Interviewer: The target is the Wadjet protein JetD C-terminal domain-containing protein from Actinomycetes: MKWLAHKDLVYWGDIDTHGFAILNSVRRSFGGARSMLMDRATLLAHEEQWVGEPNPTNEHLEALLPDEASLYTDLVEGVLGSSVRLEQERISYAAVLDATRQCR

The starting binder is a nanobody: QVQLAETGGGLVQPGGARTLSCAASESISSLLAIGWYRQAPGKPRELVAEIVLGGITDYGDSLKGRFTISRDNAANTVNLQMNNLAPEDTALYYCNANRLVGGFLYIYWGQGTQVTVSS

The two are predicted to dock like this:
Amino acid sequence: MKWLAHKDLVYWGDIDTHGFAILNSVRRSFGGARSMLMDRATLLAHEEQWVGEPNPTNEHLEALLPDEASLYTDLVEGVLGSSVRLEQERISYAAVLDATRQCR
Amino acid sequence: QVQLAETGGGLVQPGGARTLSCAASESISSLLAIGWYRQAPGKPRELVAEIVLGGITDYGDSLKGRFTISRDNAANTVNLQMNNLAPEDTALYYCNANRLVGGFLYIYWGQGTQVTVSS
Repeated sequence: MKWLAHKDLVYWGDIDTHGFAILNSVRRSFGGARSMLMDRATLLAHEEQWVGEPNPTNEHLEALLPDEASLYTDLVEGVLGSSVRLEQERISYAAVLDATRQCR
Repeated sequence: QVQLAETGGGLVQPGGARTLSCAASESISSLLAIGWYRQAPGKPRELVAEIVLGGITDYGDSLKGRFTISRDNAANTVNLQMNNLAPEDTALYYCNANRLVGGFLYIYWGQGTQVTVSS
């Protein structure tokens, strides 16, 4: 799976502290893993869909890329609101298809 | 791991037609999308056509009408019919598939098959 992990594995989780913790764990196992639809633009485009994250984490996550880490830190510190969460299922099928094309 | 094998490439005269076929090692009905990309020398890789889950097809700009993608579930293949070929269609044509499982997007590429349209 080394070849796949470096080029062809993309993670898509919730935009919340636990979603970034999972991404961090994935990237530690597969150093080339990318994320999709877990960025600031996606979060801000879905503000009406935000909910509260139960039991957020404040764990230090050393395997996040700079933009991922910046957003994670904002989630932990409440910069965008307390315990902000965007569930992956709130993102439209069309947006998912567009994102998968961006990965190719 | 999904393996993709392209066939049908070769030399074609301008105005000619050709069908490319992609055989998949797993059921194509379980994939999020399967289709064709192409890359000509010195150009970025571009979408030619794909079928997404649910059967919806999509085409690269200005290729619809000349190119038709279809699937054969019994043969587990995806076919690209190319008509009225021109020198600008010369490229390496790749089969591509992806699957989304448990938040993970897996992307698979074939080795490619060359289509050359000679003047």

Where do they meet?

Designer: The binder's CDR3 runs along a target strand that includes Asp8 through Tyr11. CDR1, CDR2 and some framework residues face a helical stretch of the target from Tyr93 to Cys103, and Arg104 just beyond it. Numbering is sequential along each chain, with no antibody scheme. All structures and binding outcomes here are computed estimates, and none has been measured.

Interviewer: Is predicted binding worse or better with I107E, in CDR3?

Designer: Much worse. The binder's Ile107 forms a backbone hydrogen bond with the target's Asp8 and packs against its Asp8, Cys103 and Arg104. Glutamate trades all that for a salt bridge to Arg104, and the binder shifts position. The charge pair apparently cannot replace the strand pairing and nonpolar packing.

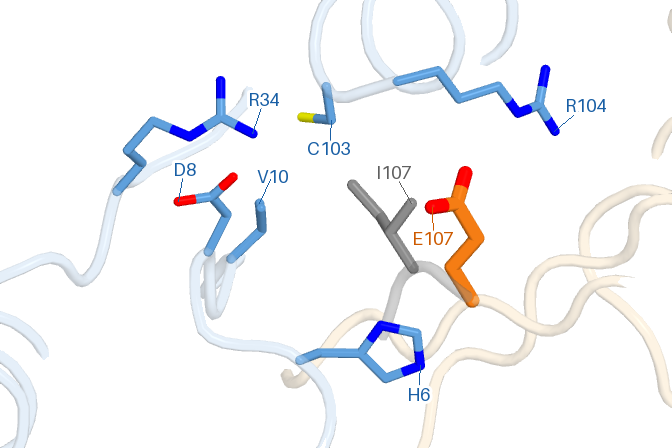
I107E beside the target's Asp8, Cys103 and Arg104, with the old side chain gray, the new one orange and target residues blue. Only one of the repeated predictions is pictured each time, with dashes for its possible hydrogen bonds; some don't hold up in repeat predictions, and the text doesn't count them.

Interviewer: Assume I56G is introduced in CDR2. Is binding predicted to drop?

Designer: No, it's predicted to stay about level. Neither isoleucine nor glycine makes a lasting contact with the target here, so there seems to be little to lose. The starting sequence remains the best design so far.

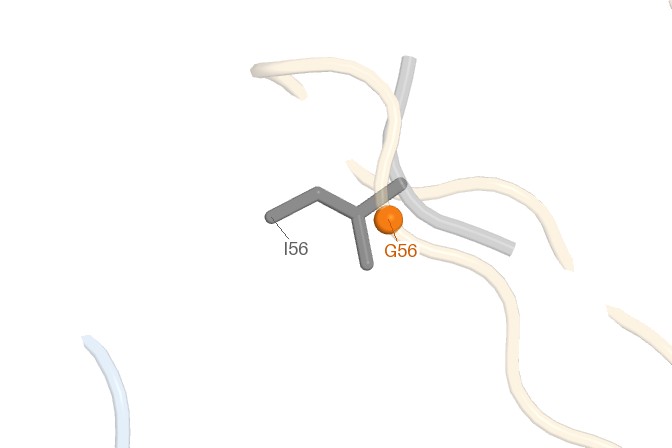
I56G, with no target residue close enough to be drawn.

Interviewer: Does L100I, in CDR3, favour or disfavour binding?

Designer: It disfavours predicted binding. Isoleucine keeps leucine's contact with the target's Trp12 and adds Met36. Further along the loop, though, the binder's Tyr106 loses the target's Leu9, and its Ile107 loses Asp8. Branching next to the backbone may disturb how CDR3 lies along the strand.

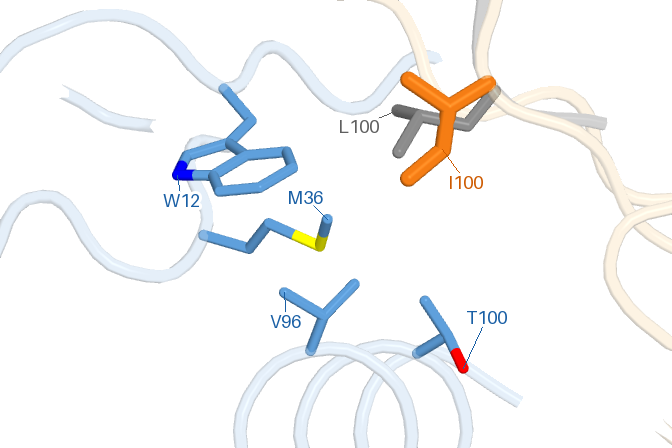
L100I near the target's Trp12 and Met36.

Interviewer: How would you rate L105I, also in CDR3?

Designer: Harmful, most likely. The binder's Leu105 pairs its backbone with the target's Val10, while its side chain rests against Val10, Thr100 and Cys103, linking strand and helix. Isoleucine keeps the backbone bond but packs only against Met36. The two are similarly hydrophobic, so shape probably makes the difference.

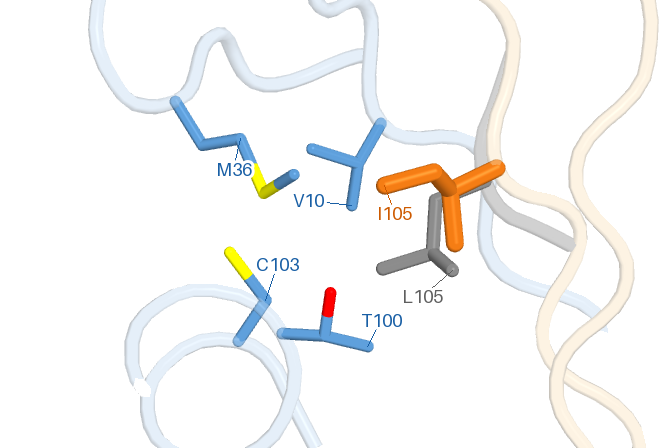
L105I among the target's Val10, Met36, Thr100 and Cys103.

Interviewer: Is predicted binding worse or better with the CDR3 pair G102N/Y106K?

Designer: Far worse. The binder's Gly102 has no stable contact, and asparagine only grazes the target's Tyr11. The binder's Tyr106 lies against the target's Leu9, whereas lysine just brushes Leu4. The binder's Ile107 also loses the target's Asp8, and its Leu32 loses Leu97. The strand pairing seems to fray, but neither substitution can be blamed individually.

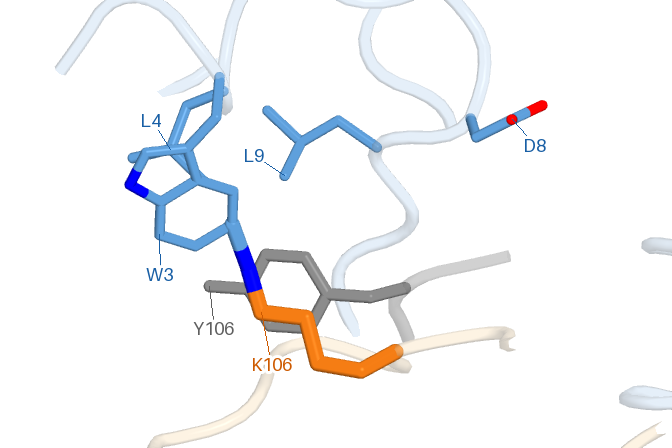
Y106K near the target's Leu4, Asp8 and Leu9.

Interviewer: Suppose L105A is introduced. Is binding predicted to drop?

Designer: Yes, steeply. Alanine retains the backbone bond to the target's Val10 but none of leucine's packing. A new hydrogen bond from the binder's Asn98 to the target's Thr100 doesn't compensate. A methyl group is presumably too short to fill the space between strand and helix.

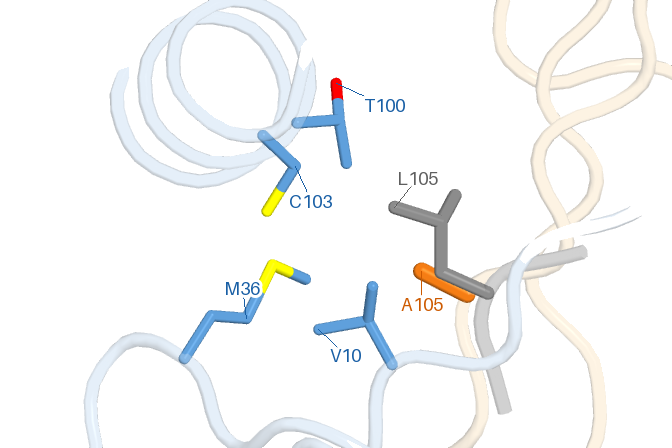
L105A with the target's Val10, Thr100 and Cys103.

Interviewer: Comment on whether V52N, in CDR2, favours or disfavours binding.

Designer: It disfavours binding in the predictions. Valine and asparagine both touch the target's Leu97, so the contacts alone don't explain it. A polar amide is plausibly a poorer partner for leucine, because it sheds water without gaining a hydrogen bond.

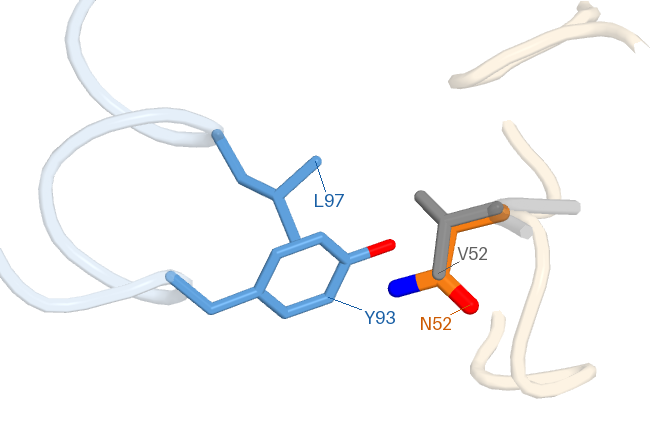
V52N beside the target's Tyr93 and Leu97.

Interviewer: Rate I107R as a modification.

Designer: Very harmful, most likely. No reliable bound arrangement emerges, so I can't say what becomes of isoleucine's contacts with the target's Asp8, Cys103 and Arg104. A long, charged side chain may fit poorly where a compact hydrocarbon sits. The starting sequence is still the best design so far.

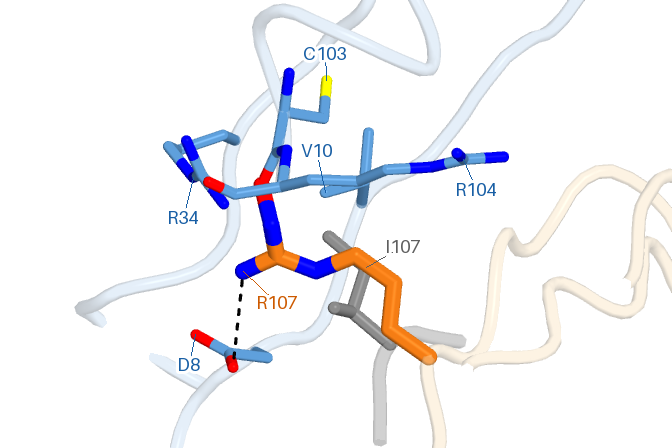
I107R with the target's Asp8, Arg34, Cys103 and Arg104.

Interviewer: Is predicted binding worse or better with G103S/F104L, in CDR3?

Designer: Better. Serine keeps glycine's backbone pairing with the target's Trp12, adds hydrogen bonds to the Trp12 backbone and to Gln88, and packs against Tyr11. Leucine retains phenylalanine's contacts with the target's Leu9 and Tyr11 but gives up Val26. The binder's Leu105 also loses the target's Cys103. The added bonds may secure this end of the strand, though the credit belongs to the pair. This variant becomes the best design so far.

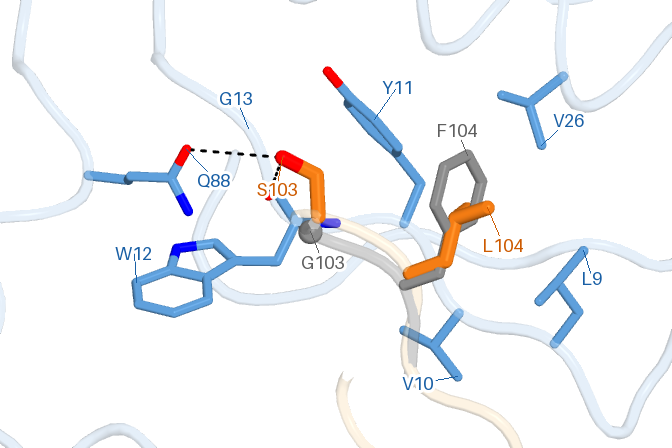
G103S/F104L with the target's Leu9, Tyr11, Trp12, Val26 and Gln88.

Interviewer: Assume V52I/N98F is added to that, in CDR2 and CDR3. Is binding predicted to drop?

Designer: Yes, by a lot. Isoleucine touches the target's Leu97 as valine does. The binder's Asn98 only skims the target's Thr100 and Arg104, while phenylalanine packs against both and Cys103. However, the binder's Leu32, Ser103 and Leu105 lose the target's Leu97, Gln88 and Thr100, respectively. Extra bulk may displace neighbours, though either substitution could be responsible.

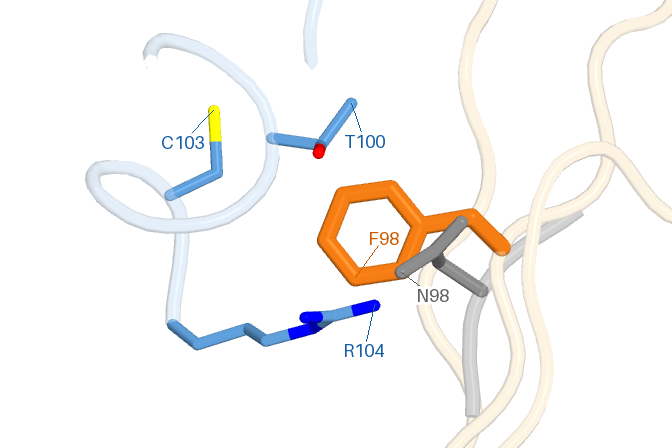
N98F beside the target's Thr100, Cys103 and Arg104.

Interviewer: Does V52N/L105G favour or disfavour binding?

Designer: It strongly disfavours predicted binding, and the binder has no dependable placement. Asparagine replaces the valine facing the target's Leu97, and glycine removes the side chain that now meets the target's Val10, Met36 and Thr100. The result agrees with V52N and L105A separately, although it can't divide the loss between the positions.

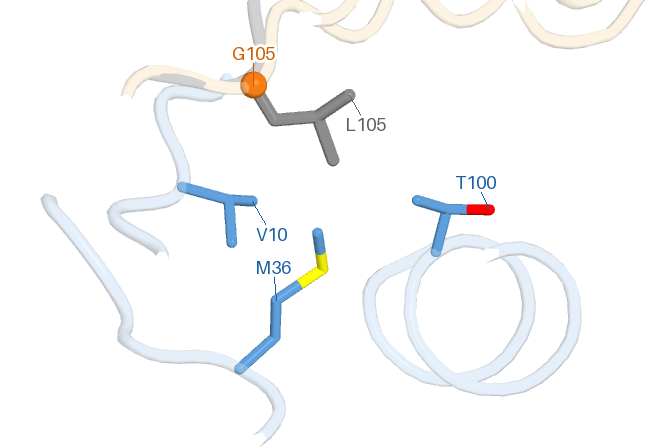
L105G with the target's Val10, Met36 and Thr100.

Interviewer: How do you rate I107R on the design carrying G103S/F104L?

Designer: Again very harmful, most likely. This time there is a structure to interpret. Arginine keeps the backbone bond to the target's Asp8 and hydrogen-bonds to the backbone of its Thr100 and Cys103, but brings a positive charge near its Arg34. Meanwhile the binder's Tyr37, Glu50 and Asn96 all lose their polar links to the target's Arg104. Repulsion and that broken network probably outweigh the gains.

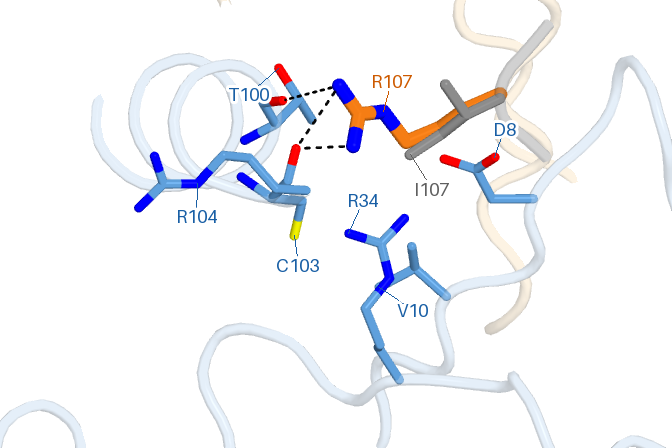
I107R among the target's Asp8, Arg34, Thr100, Cys103 and Arg104.

Interviewer: Is predicted binding worse or better with N98I?

Designer: Better. Isoleucine turns asparagine's glancing contact with the target's Thr100 and Arg104 into real packing, although the binder's Tyr37 loses its hydrogen bond to Arg104. Threonine's methyl group and arginine's hydrocarbon stem offer nonpolar surface, which likely suits a medium-sized hydrophobic residue. N98I joins G103S/F104L in the best design so far.

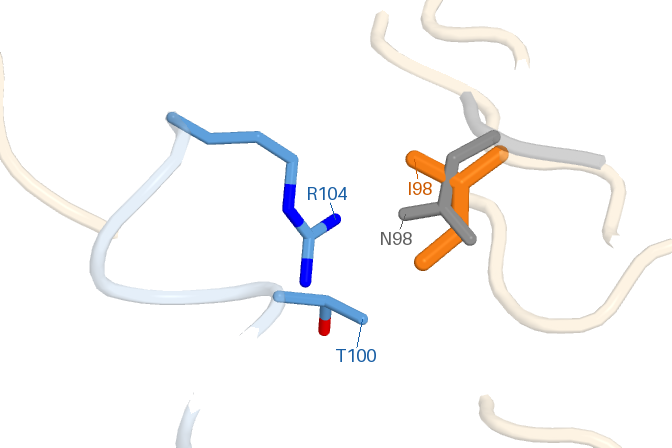
N98I beside the target's Thr100 and Arg104.

Interviewer: Suppose that position then changes by I98Q. Is binding predicted to drop?

Designer: Yes, sharply. Glutamine hydrogen-bonds to the target's Thr100 and Arg104 and still packs against Arg104, but lacks isoleucine's packing on Thr100. New hydrogen bonds also appear elsewhere, including one between the binder's Trp109 and the target's His6. Since asparagine also trails isoleucine, I infer that nonpolar cover matters more here than hydrogen bonding. Ile98 stays.

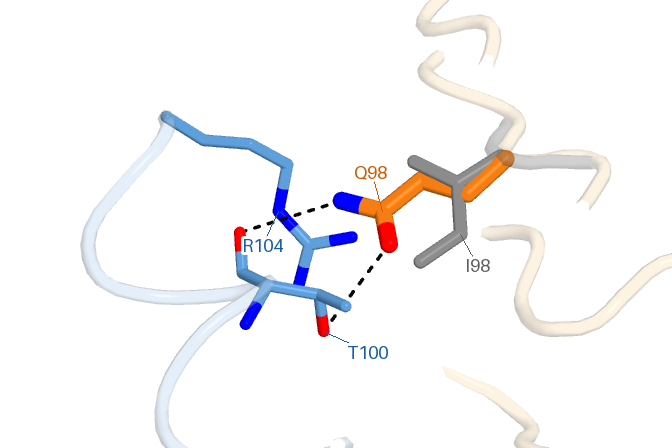
I98Q beside the target's Thr100 and Arg104.

Interviewer: Comment on whether L105F favours or disfavours binding.

Designer: It does neither in the predictions. Phenylalanine keeps leucine's backbone bond and packing on the target's Val10 and Thr100, and also reaches Trp12, Met36 and Val96. Alongside some gains elsewhere, the binder's Leu100, Ser103 and Ile107 lose the target's Trp12, Gln88 and Cys103, respectively. The ring seems to fit at its neighbours' expense, and Leu105 is retained.

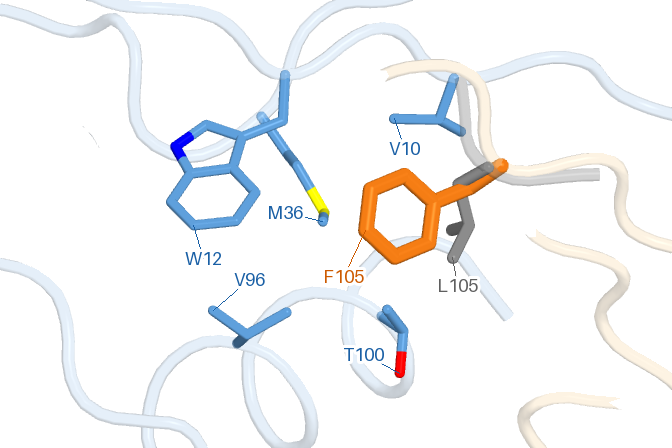
L105F among the target's Val10, Trp12, Met36, Val96 and Thr100.

Interviewer: Rate A33G, in CDR1.

Designer: Beneficial, most likely. The binder's Ala33 only just reaches the target's Arg104, and glycine makes no lasting contact. The gains appear in the framework, where the binder's Tyr37 and Leu47 now pack against the target's Arg101, with Tyr37 also hydrogen-bonding to it. Removing the methyl group may let this face settle against the helix, an indirect effect. A33G is carried into the best design so far.

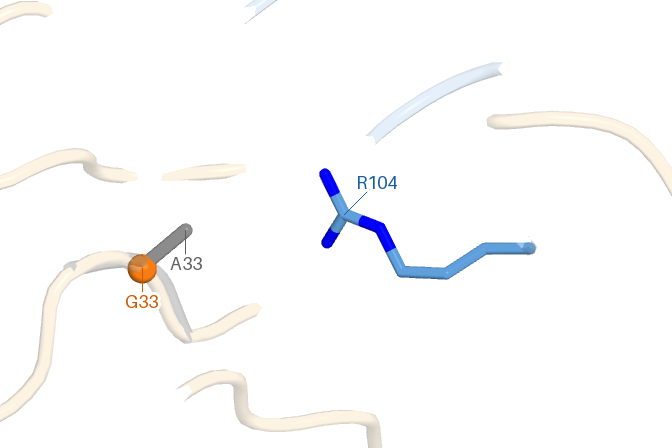
A33G near the target's Arg104.

Interviewer: Is predicted binding worse or better with G102N/I107Y?

Designer: Considerably worse. Asparagine loses glycine's faint contact with the target's Gln88. Tyrosine keeps the backbone bond to the target's Asp8, moves its packing from Asp8 to Val10, and hydrogen-bonds to the Thr100 backbone. But the binder's Leu32 comes away from the target's Tyr93 and Leu97, and its Tyr37 loses the hydrogen bond to Arg101. The ring may push the helix away, although G102N is never tested alone and could contribute.

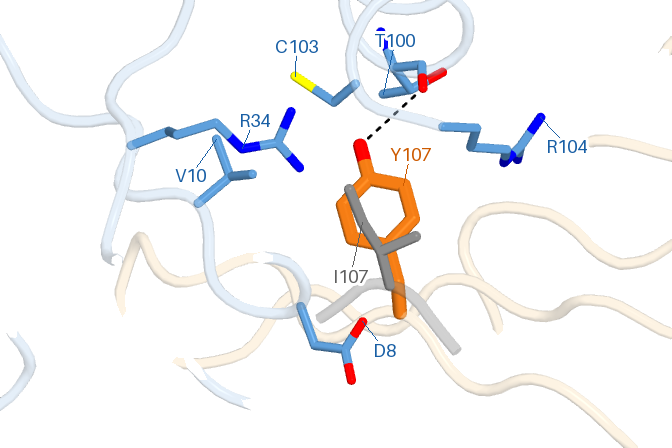
I107Y among the target's Asp8, Val10, Thr100, Cys103 and Arg104.

Interviewer: Which design comes out best overall?

Designer: The one carrying A33G/N98I/G103S/F104L. It is predicted to bind far better than the starting nanobody, with a confidently modelled interface.

Its sequence is: QVQLAETGGGLVQPGGARTLSCAASESISSLLGIGWYRQAPGKPRELVAEIVLGGITDYGDSLKGRFTISRDNAANTVNLQMNNLAPEDTALYYCNAIRLVGSLLYIYWGQGTQVTVSS

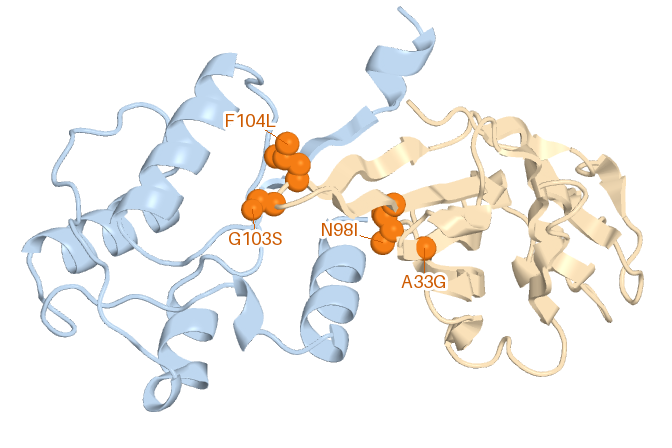
The whole final complex, with the target pale blue, the binder pale orange and the side chains that differ from the start as orange spheres.

Interviewer: What does this target want from a binder?

Designer: The predictions favour a CDR3 that pairs along the target's strand, with the backbones of binder positions 103, 105 and 107 meeting the target's Trp12, Val10 and Asp8. On the binder, they favour isoleucine at 107, leucine or phenylalanine at 105, leucine at 100 and isoleucine at 98. The binder's Ser103 and Leu104 help as a pair, with its Tyr106 resting on the target's Leu9.

Along the helix, the favoured design sets the binder's nonpolar Leu32 and Val52 against the target's Leu97. The target's Arg101 and Arg104 are met by the binder's acidic Glu50 and Asp58 and polar Tyr37 and Asn96, a network that isn't directly varied here. Glycine at binder position 33 seems to help this face fit.

The predictions argue against either charge at binder position 107, alanine or isoleucine at 105, isoleucine at 100, and amides at 52 or 98. They also discourage chasing extra contacts at one position when its neighbours lose theirs.